# An antibody interface on QueD, side chain by side chain

Let us begin with a tyrosine, its ring offered from a strand of the target, on a surface otherwise rich in charged side chains. It belongs to the putative 6-carboxy-5,6,7,8-tetrahydropterin synthase QueD of Pyrococcus abyssi, and our binder was an antibody Fv. Every structure and binding outcome here was computed by a predictive model, and none was measured.

The target sequence: MKRVVSIKRRIYWTKEFDSSHFLELEYESKCRRLHGHTYRVEVEIEGEPNEHGMIFDFNHLSELIKTLDHKVIVSEKWVRYEEGYVLIEKNDKLLKLPRSEVVVIDKPNVTAEYIAEWISERILENAGENVREIRVRVWEDPRSYAEITLTLKPQGS

The starting antibody: VH: QVQLVESGGGVVQPGRSLRLSCTASGFVFSSYHMHWVRQAPAKGLEWVATISYNASHKQYADSVEGRFTFSRDNSQDTLYLQLNSLRPEDTAVYYCAKIWYSNEFYFDYWGQGTMVTVSS VL: AIRMTQSPSSFSASTGDRVTITCRASKGISNYVAWYQQKSGKAPKFLIYKASTLQSGVPSRFSGSGSGTDFTLTINSLQSEDFATYYCQQWRSYPLTFGQGTRVEIT

Computed backbone of the complex, before any changes:
Amino acid sequence: MKRVVSIKRRIYWTKEFDSSHFLELEYESKCRRLHGHTYRVEVEIEGEPNEHGMIFDFNHLSELIKTLDHKVIVSEKWVRYEEGYVLIEKNDKLLKLPRSEVVVIDKPNVTAEYIAEWISERILENAGENVREIRVRVWEDPRSYAEITLTLKPQGS
Amino acid sequence: QVQLVESGGGVVQPGRSLRLSCTASGFVFSSYHMHWVRQAPAKGLEWVATISYNASHKQYADSVEGRFTFSRDNSQDTLYLQLNSLRPEDTAVYYCAKIWYSNEFYFDYWGQGTMVTVSS
Amino acid sequence: AIRMTQSPSSFSASTGDRVTITCRASKGISNYVAWYQQKSGKAPKFLIYKASTLQSGVPSRFSGSGSGTDFTLTINSLQSEDFATYYCQQWRSYPLTFGQGTRVEIT
Repeated sequence: MKRVVSIKRRIYWTKEFDSSHFLELEYESKCRRLHGHTYRVEVEIEGEPNEHGMIFDFNHLSELIKTLDHKVIVSEKWVRYEEGYVLIEKNDKLLKLPRSEVVVIDKPNVTAEYIAEWISERILENAGENVREIRVRVWEDPRSYAEITLTLKPQGS
Repeated sequence: QVQLVESGGGVVQPGRSLRLSCTASGFVFSSYHMHWVRQAPAKGLEWVATISYNASHKQYADSVEGRFTFSRDNSQDTLYLQLNSLRPEDTAVYYCAKIWYSNEFYFDYWGQGTMVTVSS
Repeated sequence: AIRMTQSPSSFSASTGDRVTITCRASKGISNYVAWYQQKSGKAPKFLIYKASTLQSGVPSRFSGSGSGTDFTLTINSLQSEDFATYYCQQWRSYPLTFGQGTRVEIT
């Protein structure tokens, strides 16, 4: 059949999570204060079905987002670890929280861009060679999002 | 698929040095803390060292502190472990490993290891 | 340093058996425990984190439990590929420490 030249397959997944954070900024802003968002994450993955007929397992996405939900998200730049606790010191804040209540990301700040990047990297870890593209959007409010797109090179090239 | 490949092991006399390497693929290497864990022949596992994603923070086991130096080259997706003043008790298979979640320090992927033998 | 003590050190079992391995921490570590499987000549394989959560791809016959100081890995109907050495590991604090291992052997 010549009418179909190629097939592209994508899956879409979305979930909300509630987290608090603050930003490191060199200028005055309310975002420097500890505050919360109901984030919305959108994930699109392009690829071919694997041996089970899936491009990517939606359960993995659900489990990944659970690690962020109801947590304080902070940069690793601001933390020290003390026996079961995370000490957070930045912007004239000193917080001591149980480790289970904090997500420490390996990013220099906790912007929507870096949260989206962090998520995309954890999705990549579990992407087989059948996945060609991972796109993540993180909405901080109903009007604005940050988007990260990973275009994947075939392994073994 | 995450892949970690160690190299640089060998047989050396006590007091000598070796440099171990680990090459990484299948993940965004520059965004992850990385670790070395070793296993003496017919023995259990011992954590050796940790390096942060940007190499700004390093931790060492007491048994190797002052003798081993952990570094990384994020442009080459490569880890290095410099083993100085080697002792017979440093004889082990050395694994590089990564964590999945940045404030949870368990090792979701391991390399196959490189053998270091220190004998007189 | 937090000591992790596994028991037993080894035992023999047959396929189909229910196998229980215990791990005790020298101080409270909440659920900051992971479990690994290691076959002879191979790198460790990650099985369980946070004491009881199975890693993706781990067969459901594996389970973990415990909190505080006492932790258990259970294999519910042992298969031939499950003969290996198992390690627990705490990640509450540096230095990160492992149990001494439990070797599961064929009867």

Numbering runs sequentially along each chain, without an antibody scheme. Each design was compared with the parent sequence, meaning the best one up to that point.

## The strands and the acidic patch

The first design carried heavy-chain N103Q, in CDR-H3. The asparagine had rested against target Tyr81 and Val104 and hydrogen-bonded to the backbone of Val102 and Val104. The change was predicted to be severely damaging, and no reliable pose emerged. Glutamine has the same amide on a longer arm, so it probably overshot backbone partners that had little freedom to move.

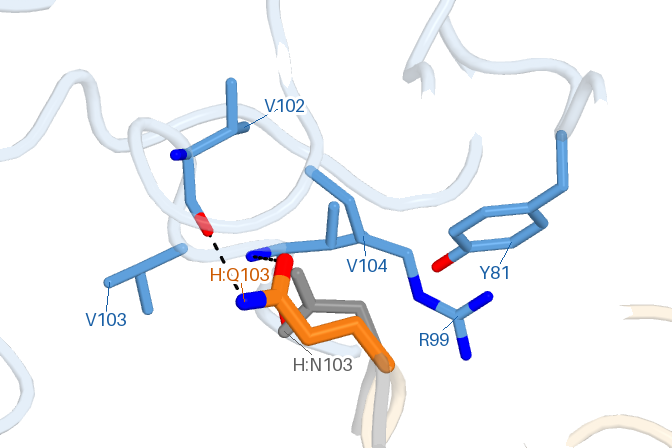
Heavy-chain N103Q, with the old side chain gray, the new one orange, and target Tyr81, Arg99, Val102, Val103 and Val104 blue. Each close-up shows one of several predicted models, with close polar atoms joined by dashes; only those that persist from model to model count as bonds in the text.

Next came heavy-chain Y53K, in CDR-H2, where the ring had lain against target Glu76 and Asp106. This was a large predicted loss, and the antibody could not be placed with confidence. A lysine near two acids sounds attractive, but the flat ring may have mattered more than charge.

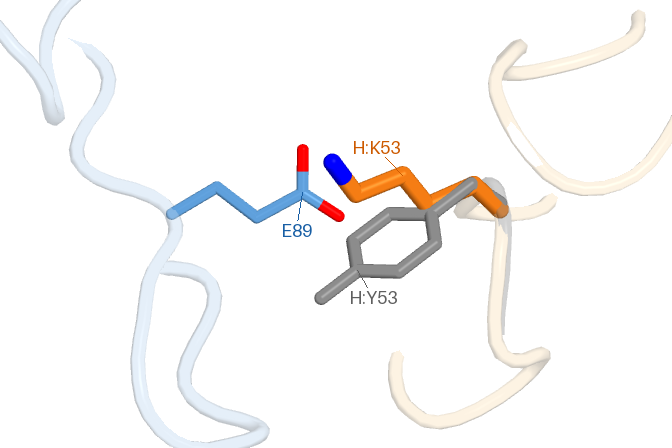
Heavy-chain Y53K with target Glu89, the old binder laid onto the new pose.

Back in CDR-H3, heavy-chain F105Y added a hydroxyl to a ring that had touched target Tyr81. It was predicted to be highly damaging. With no trustworthy pose, we can only suppose that the hydroxyl lacked room or a hydrogen-bond partner.

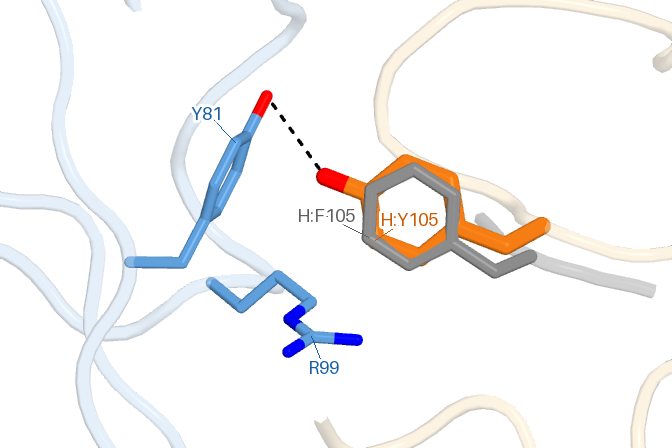
Heavy-chain F105Y with target Tyr81 and Arg99.

Heavy-chain F105W replaced that same phenylalanine against target Tyr81 with tryptophan. This was a predicted gain, and it entered the parent sequence. The indole reached both Tyr81 and Arg99 of the target. Arg99 also gained a hydrogen bond to the backbone of heavy-chain Asn103 and packing from light-chain Trp91. The broader ring plausibly offered a better surface for an aromatic and a cationic neighbour together.

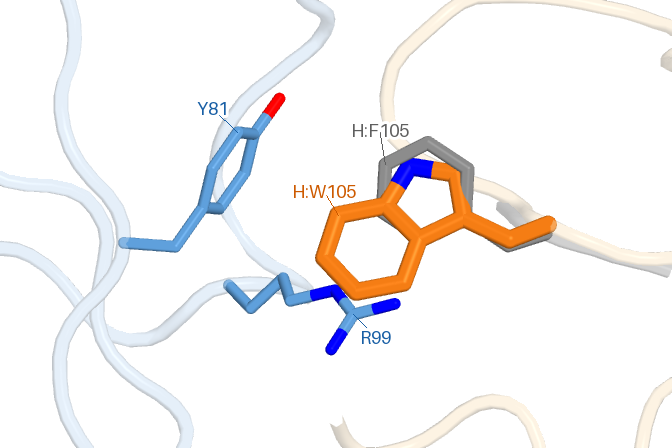
Heavy-chain F105W with target Tyr81 and Arg99.

## The helices and their charged residues

Now consider a pair, heavy-chain W100A and light-chain Y32E. The tryptophan had covered target Leu64, Thr67 and Arg122, its backbone hydrogen-bonding to the last, while the tyrosine had leaned on target Arg99. Together they brought a large predicted loss and left the pose uncertain. Removing two aromatic surfaces probably cost packing, though we cannot divide the blame.

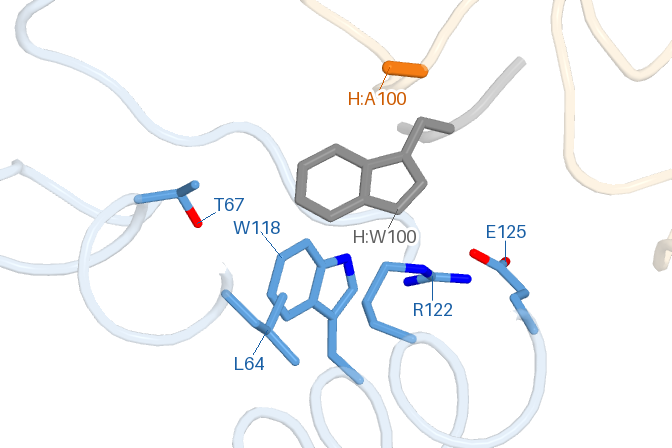
Heavy-chain W100A with target Leu64, Thr67, Trp118, Arg122 and Glu125.

Another pair followed, heavy-chain H33R and light-chain W91Y. The CDR-H1 histidine had only grazed target Glu76 and Asp106, and the CDR-L3 tryptophan had met target Arg99 through packing and a backbone hydrogen bond. The design was predicted to be strongly advantageous, and both changes were carried forward. Heavy-chain Arg33 formed a salt bridge with Glu76 and bonded through its backbone to Asp106, while light-chain Tyr91 kept just the backbone bond to Arg99. The new charge pair is a plausible contributor, but the gain belonged to both changes jointly.

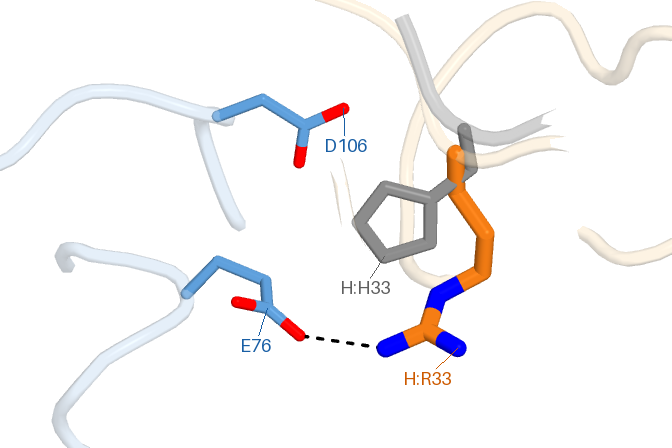
Heavy-chain H33R with target Glu76 and Asp106.

## The rim

Heavy-chain N54S shortened a CDR-H2 residue that had no consistent contact with the target. It was predicted to be tolerated, with no real difference, and the parent sequence stayed. Serine found no partner either, which may be why so little changed.

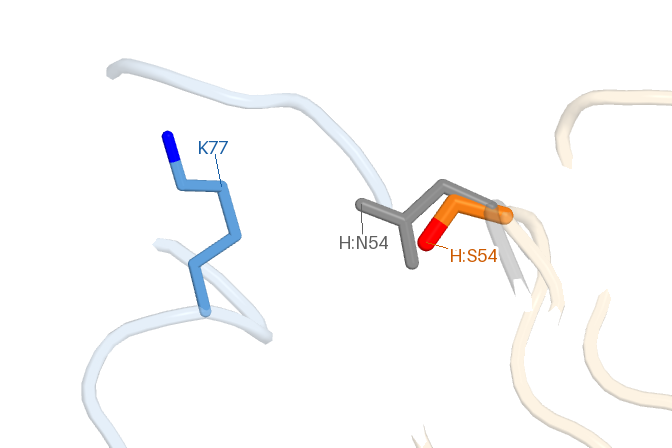
Heavy-chain N54S with target Lys77.

Heavy-chain Y109I replaced a CDR-H3 ring that had just brushed target Glu125. The prediction was essentially neutral, and the change was not kept. Isoleucine made no lasting contact, and the ring had apparently contributed little.

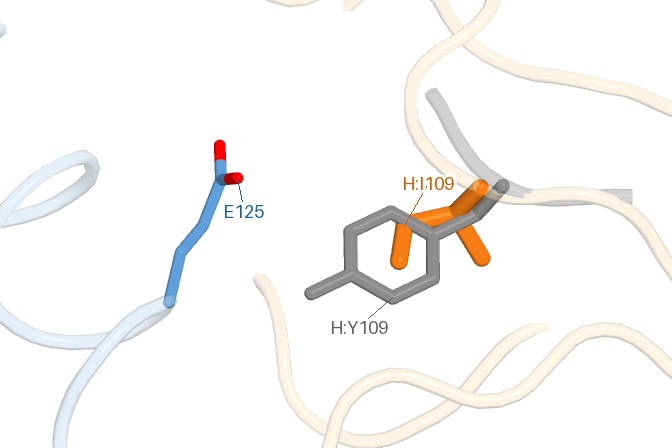
Heavy-chain Y109I with target Glu125.

Heavy-chain N54W then put an indole in place of the unengaged asparagine. The result was a large predicted loss. The tryptophan did reach target Pro108, but heavy-chain Arg33 lost its backbone bond to target Asp106, and heavy-chain Trp100 lost touch with target Thr67. Accommodating that bulk may have shifted the antibody, so notice that an added contact need not help.

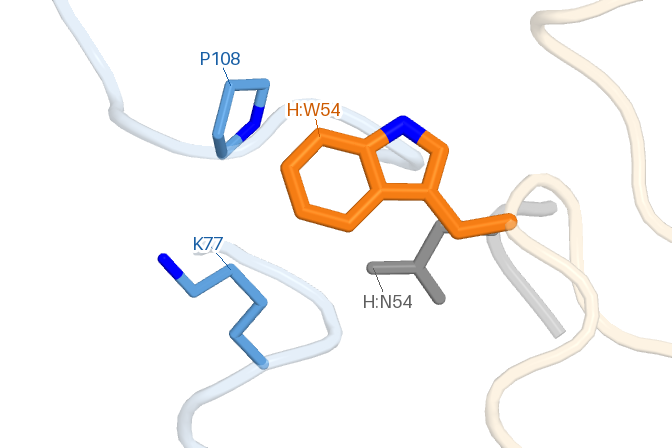
Heavy-chain N54W with target Lys77 and Pro108.

## Around target Tyr81 and Lys77

The next design combined heavy-chain W105R with light-chain Y91W. The heavy-chain tryptophan had spanned target Tyr81 and Arg99, and the light-chain tyrosine had bonded to Arg99 through its backbone. This was predicted to be very damaging, with no dependable pose. Placing a positive charge beside Arg99 is the natural suspect, since the light-chain change merely restored an earlier residue, but neither was tested alone.

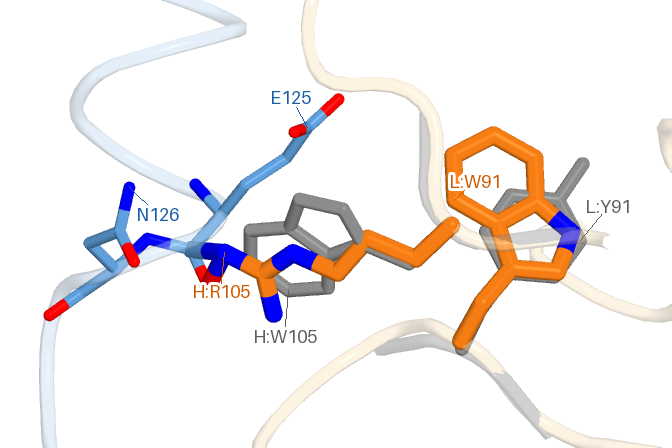
Heavy-chain W105R and light-chain Y91W with target Glu125 and Asn126, the old binder laid onto the new pose.

Heavy-chain N54D exchanged the amide, still without a steady partner, for a carboxylate. It gave a slight predicted gain and joined the parent sequence. The aspartate made a salt bridge with target Lys77, which also picked up packing from heavy-chain Tyr53 and a hydrogen bond from heavy-chain Ser56. A compact acid seems to have recruited the lysine where neutral residues had not, without the bulk of tryptophan.

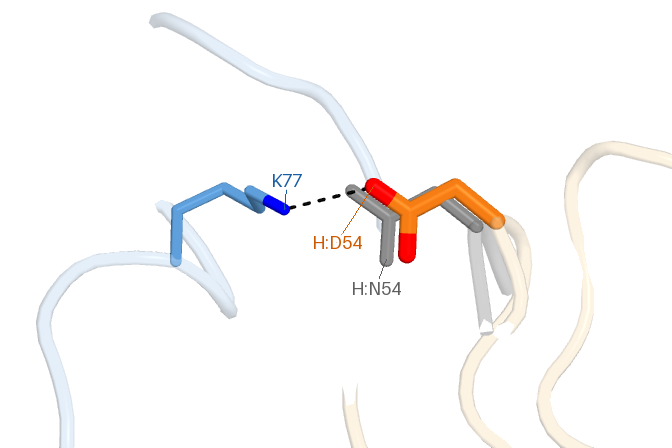
Heavy-chain N54D with target Lys77.

With heavy-chain W105Q, the indole lying against target Tyr81 and Arg99 became a flexible amide. That was predicted to be damaging. Glutamine scarcely reached either residue, which suggests that the ring's broad surface had been doing useful work.

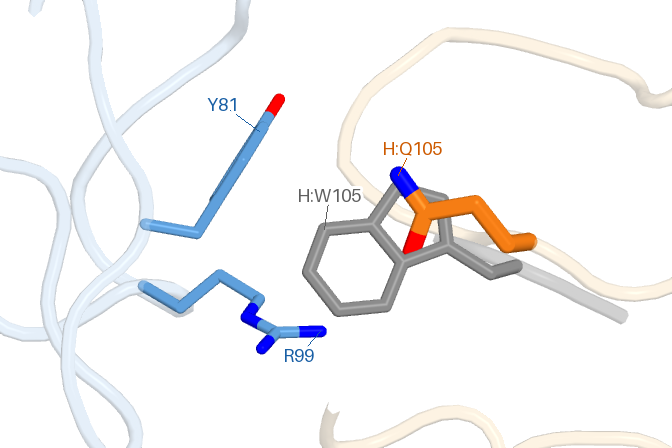
Heavy-chain W105Q with target Tyr81 and Arg99.

## The salt bridges to target Glu76 and Glu83

Heavy-chain R33Y arrived together with light-chain K27H. The arginine had paired with target Glu76 and bonded through its backbone to Asp106, and the lysine had paired with target Glu83. A large predicted loss followed. Heavy-chain Tyr33 hydrogen-bonded to Glu76 and rested on Asp106, while light-chain His27 held no stable contact. Losing both salt bridges probably mattered, though their shares are unknown.

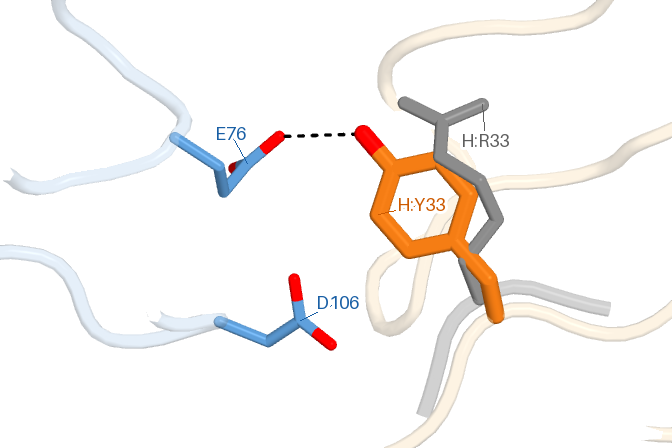
Heavy-chain R33Y with target Glu76 and Asp106.

Heavy-chain R33N changed only the arginine that had engaged target Glu76 and Asp106. It was a predicted loss. Asparagine kept the backbone bond to Asp106 and hydrogen-bonded to Glu76, so a neutral bond appears to have been an incomplete substitute for the charge pair.

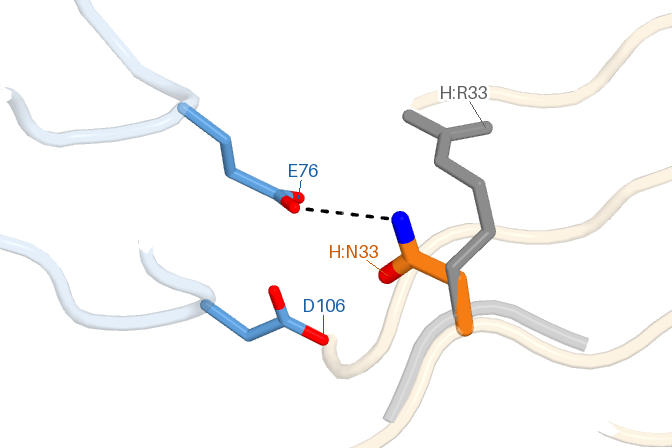
Heavy-chain R33N with target Glu76 and Asp106.

## The whole interface

The best design carried heavy-chain H33R, N54D and F105W with light-chain W91Y. It was a large predicted gain over the start, and its interface was modelled with confidence.

Its sequence: VH: QVQLVESGGGVVQPGRSLRLSCTASGFVFSSYRMHWVRQAPAKGLEWVATISYDASHKQYADSVEGRFTFSRDNSQDTLYLQLNSLRPEDTAVYYCAKIWYSNEWYFDYWGQGTMVTVSS VL: AIRMTQSPSSFSASTGDRVTITCRASKGISNYVAWYQQKSGKAPKFLIYKASTLQSGVPSRFSGSGSGTDFTLTINSLQSEDFATYYCQQYRSYPLTFGQGTRVEIT

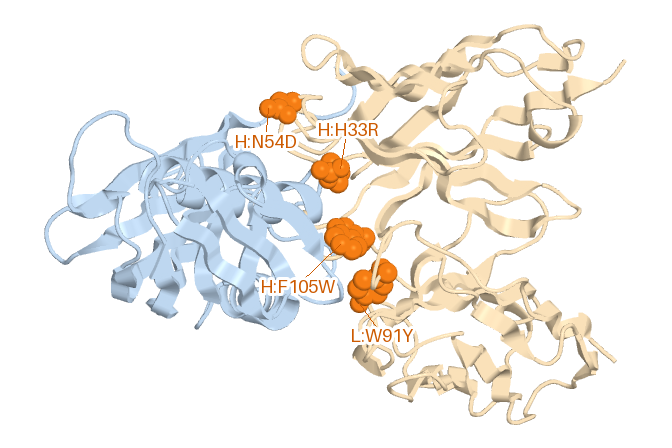
The final complex, with the target pale blue, the binder pale orange and the side chains that differ from the start as orange spheres.

So what does this target want? At the centre, the predictions favored asparagine at heavy-chain 103, sized to meet the backbone of target Val102 and Val104, and tryptophan at heavy-chain 105, covering target Tyr81 and Arg99. They favored complementary charges too: arginine at heavy-chain 33 for target Glu76 and, more modestly, aspartate at heavy-chain 54 for target Lys77, with tyrosine kept at heavy-chain 53.

Paired changes gave less direct support for tyrosine at light-chain 91, aromatic rings at heavy-chain 100 and light-chain 32, and lysine at light-chain 27. On the heavy chain, position 109 accepted isoleucine, but the predictions argued against a longer amide at 103, lysine at 53, a bulky ring at 54, and tyrosine, glutamine or probably arginine at 105.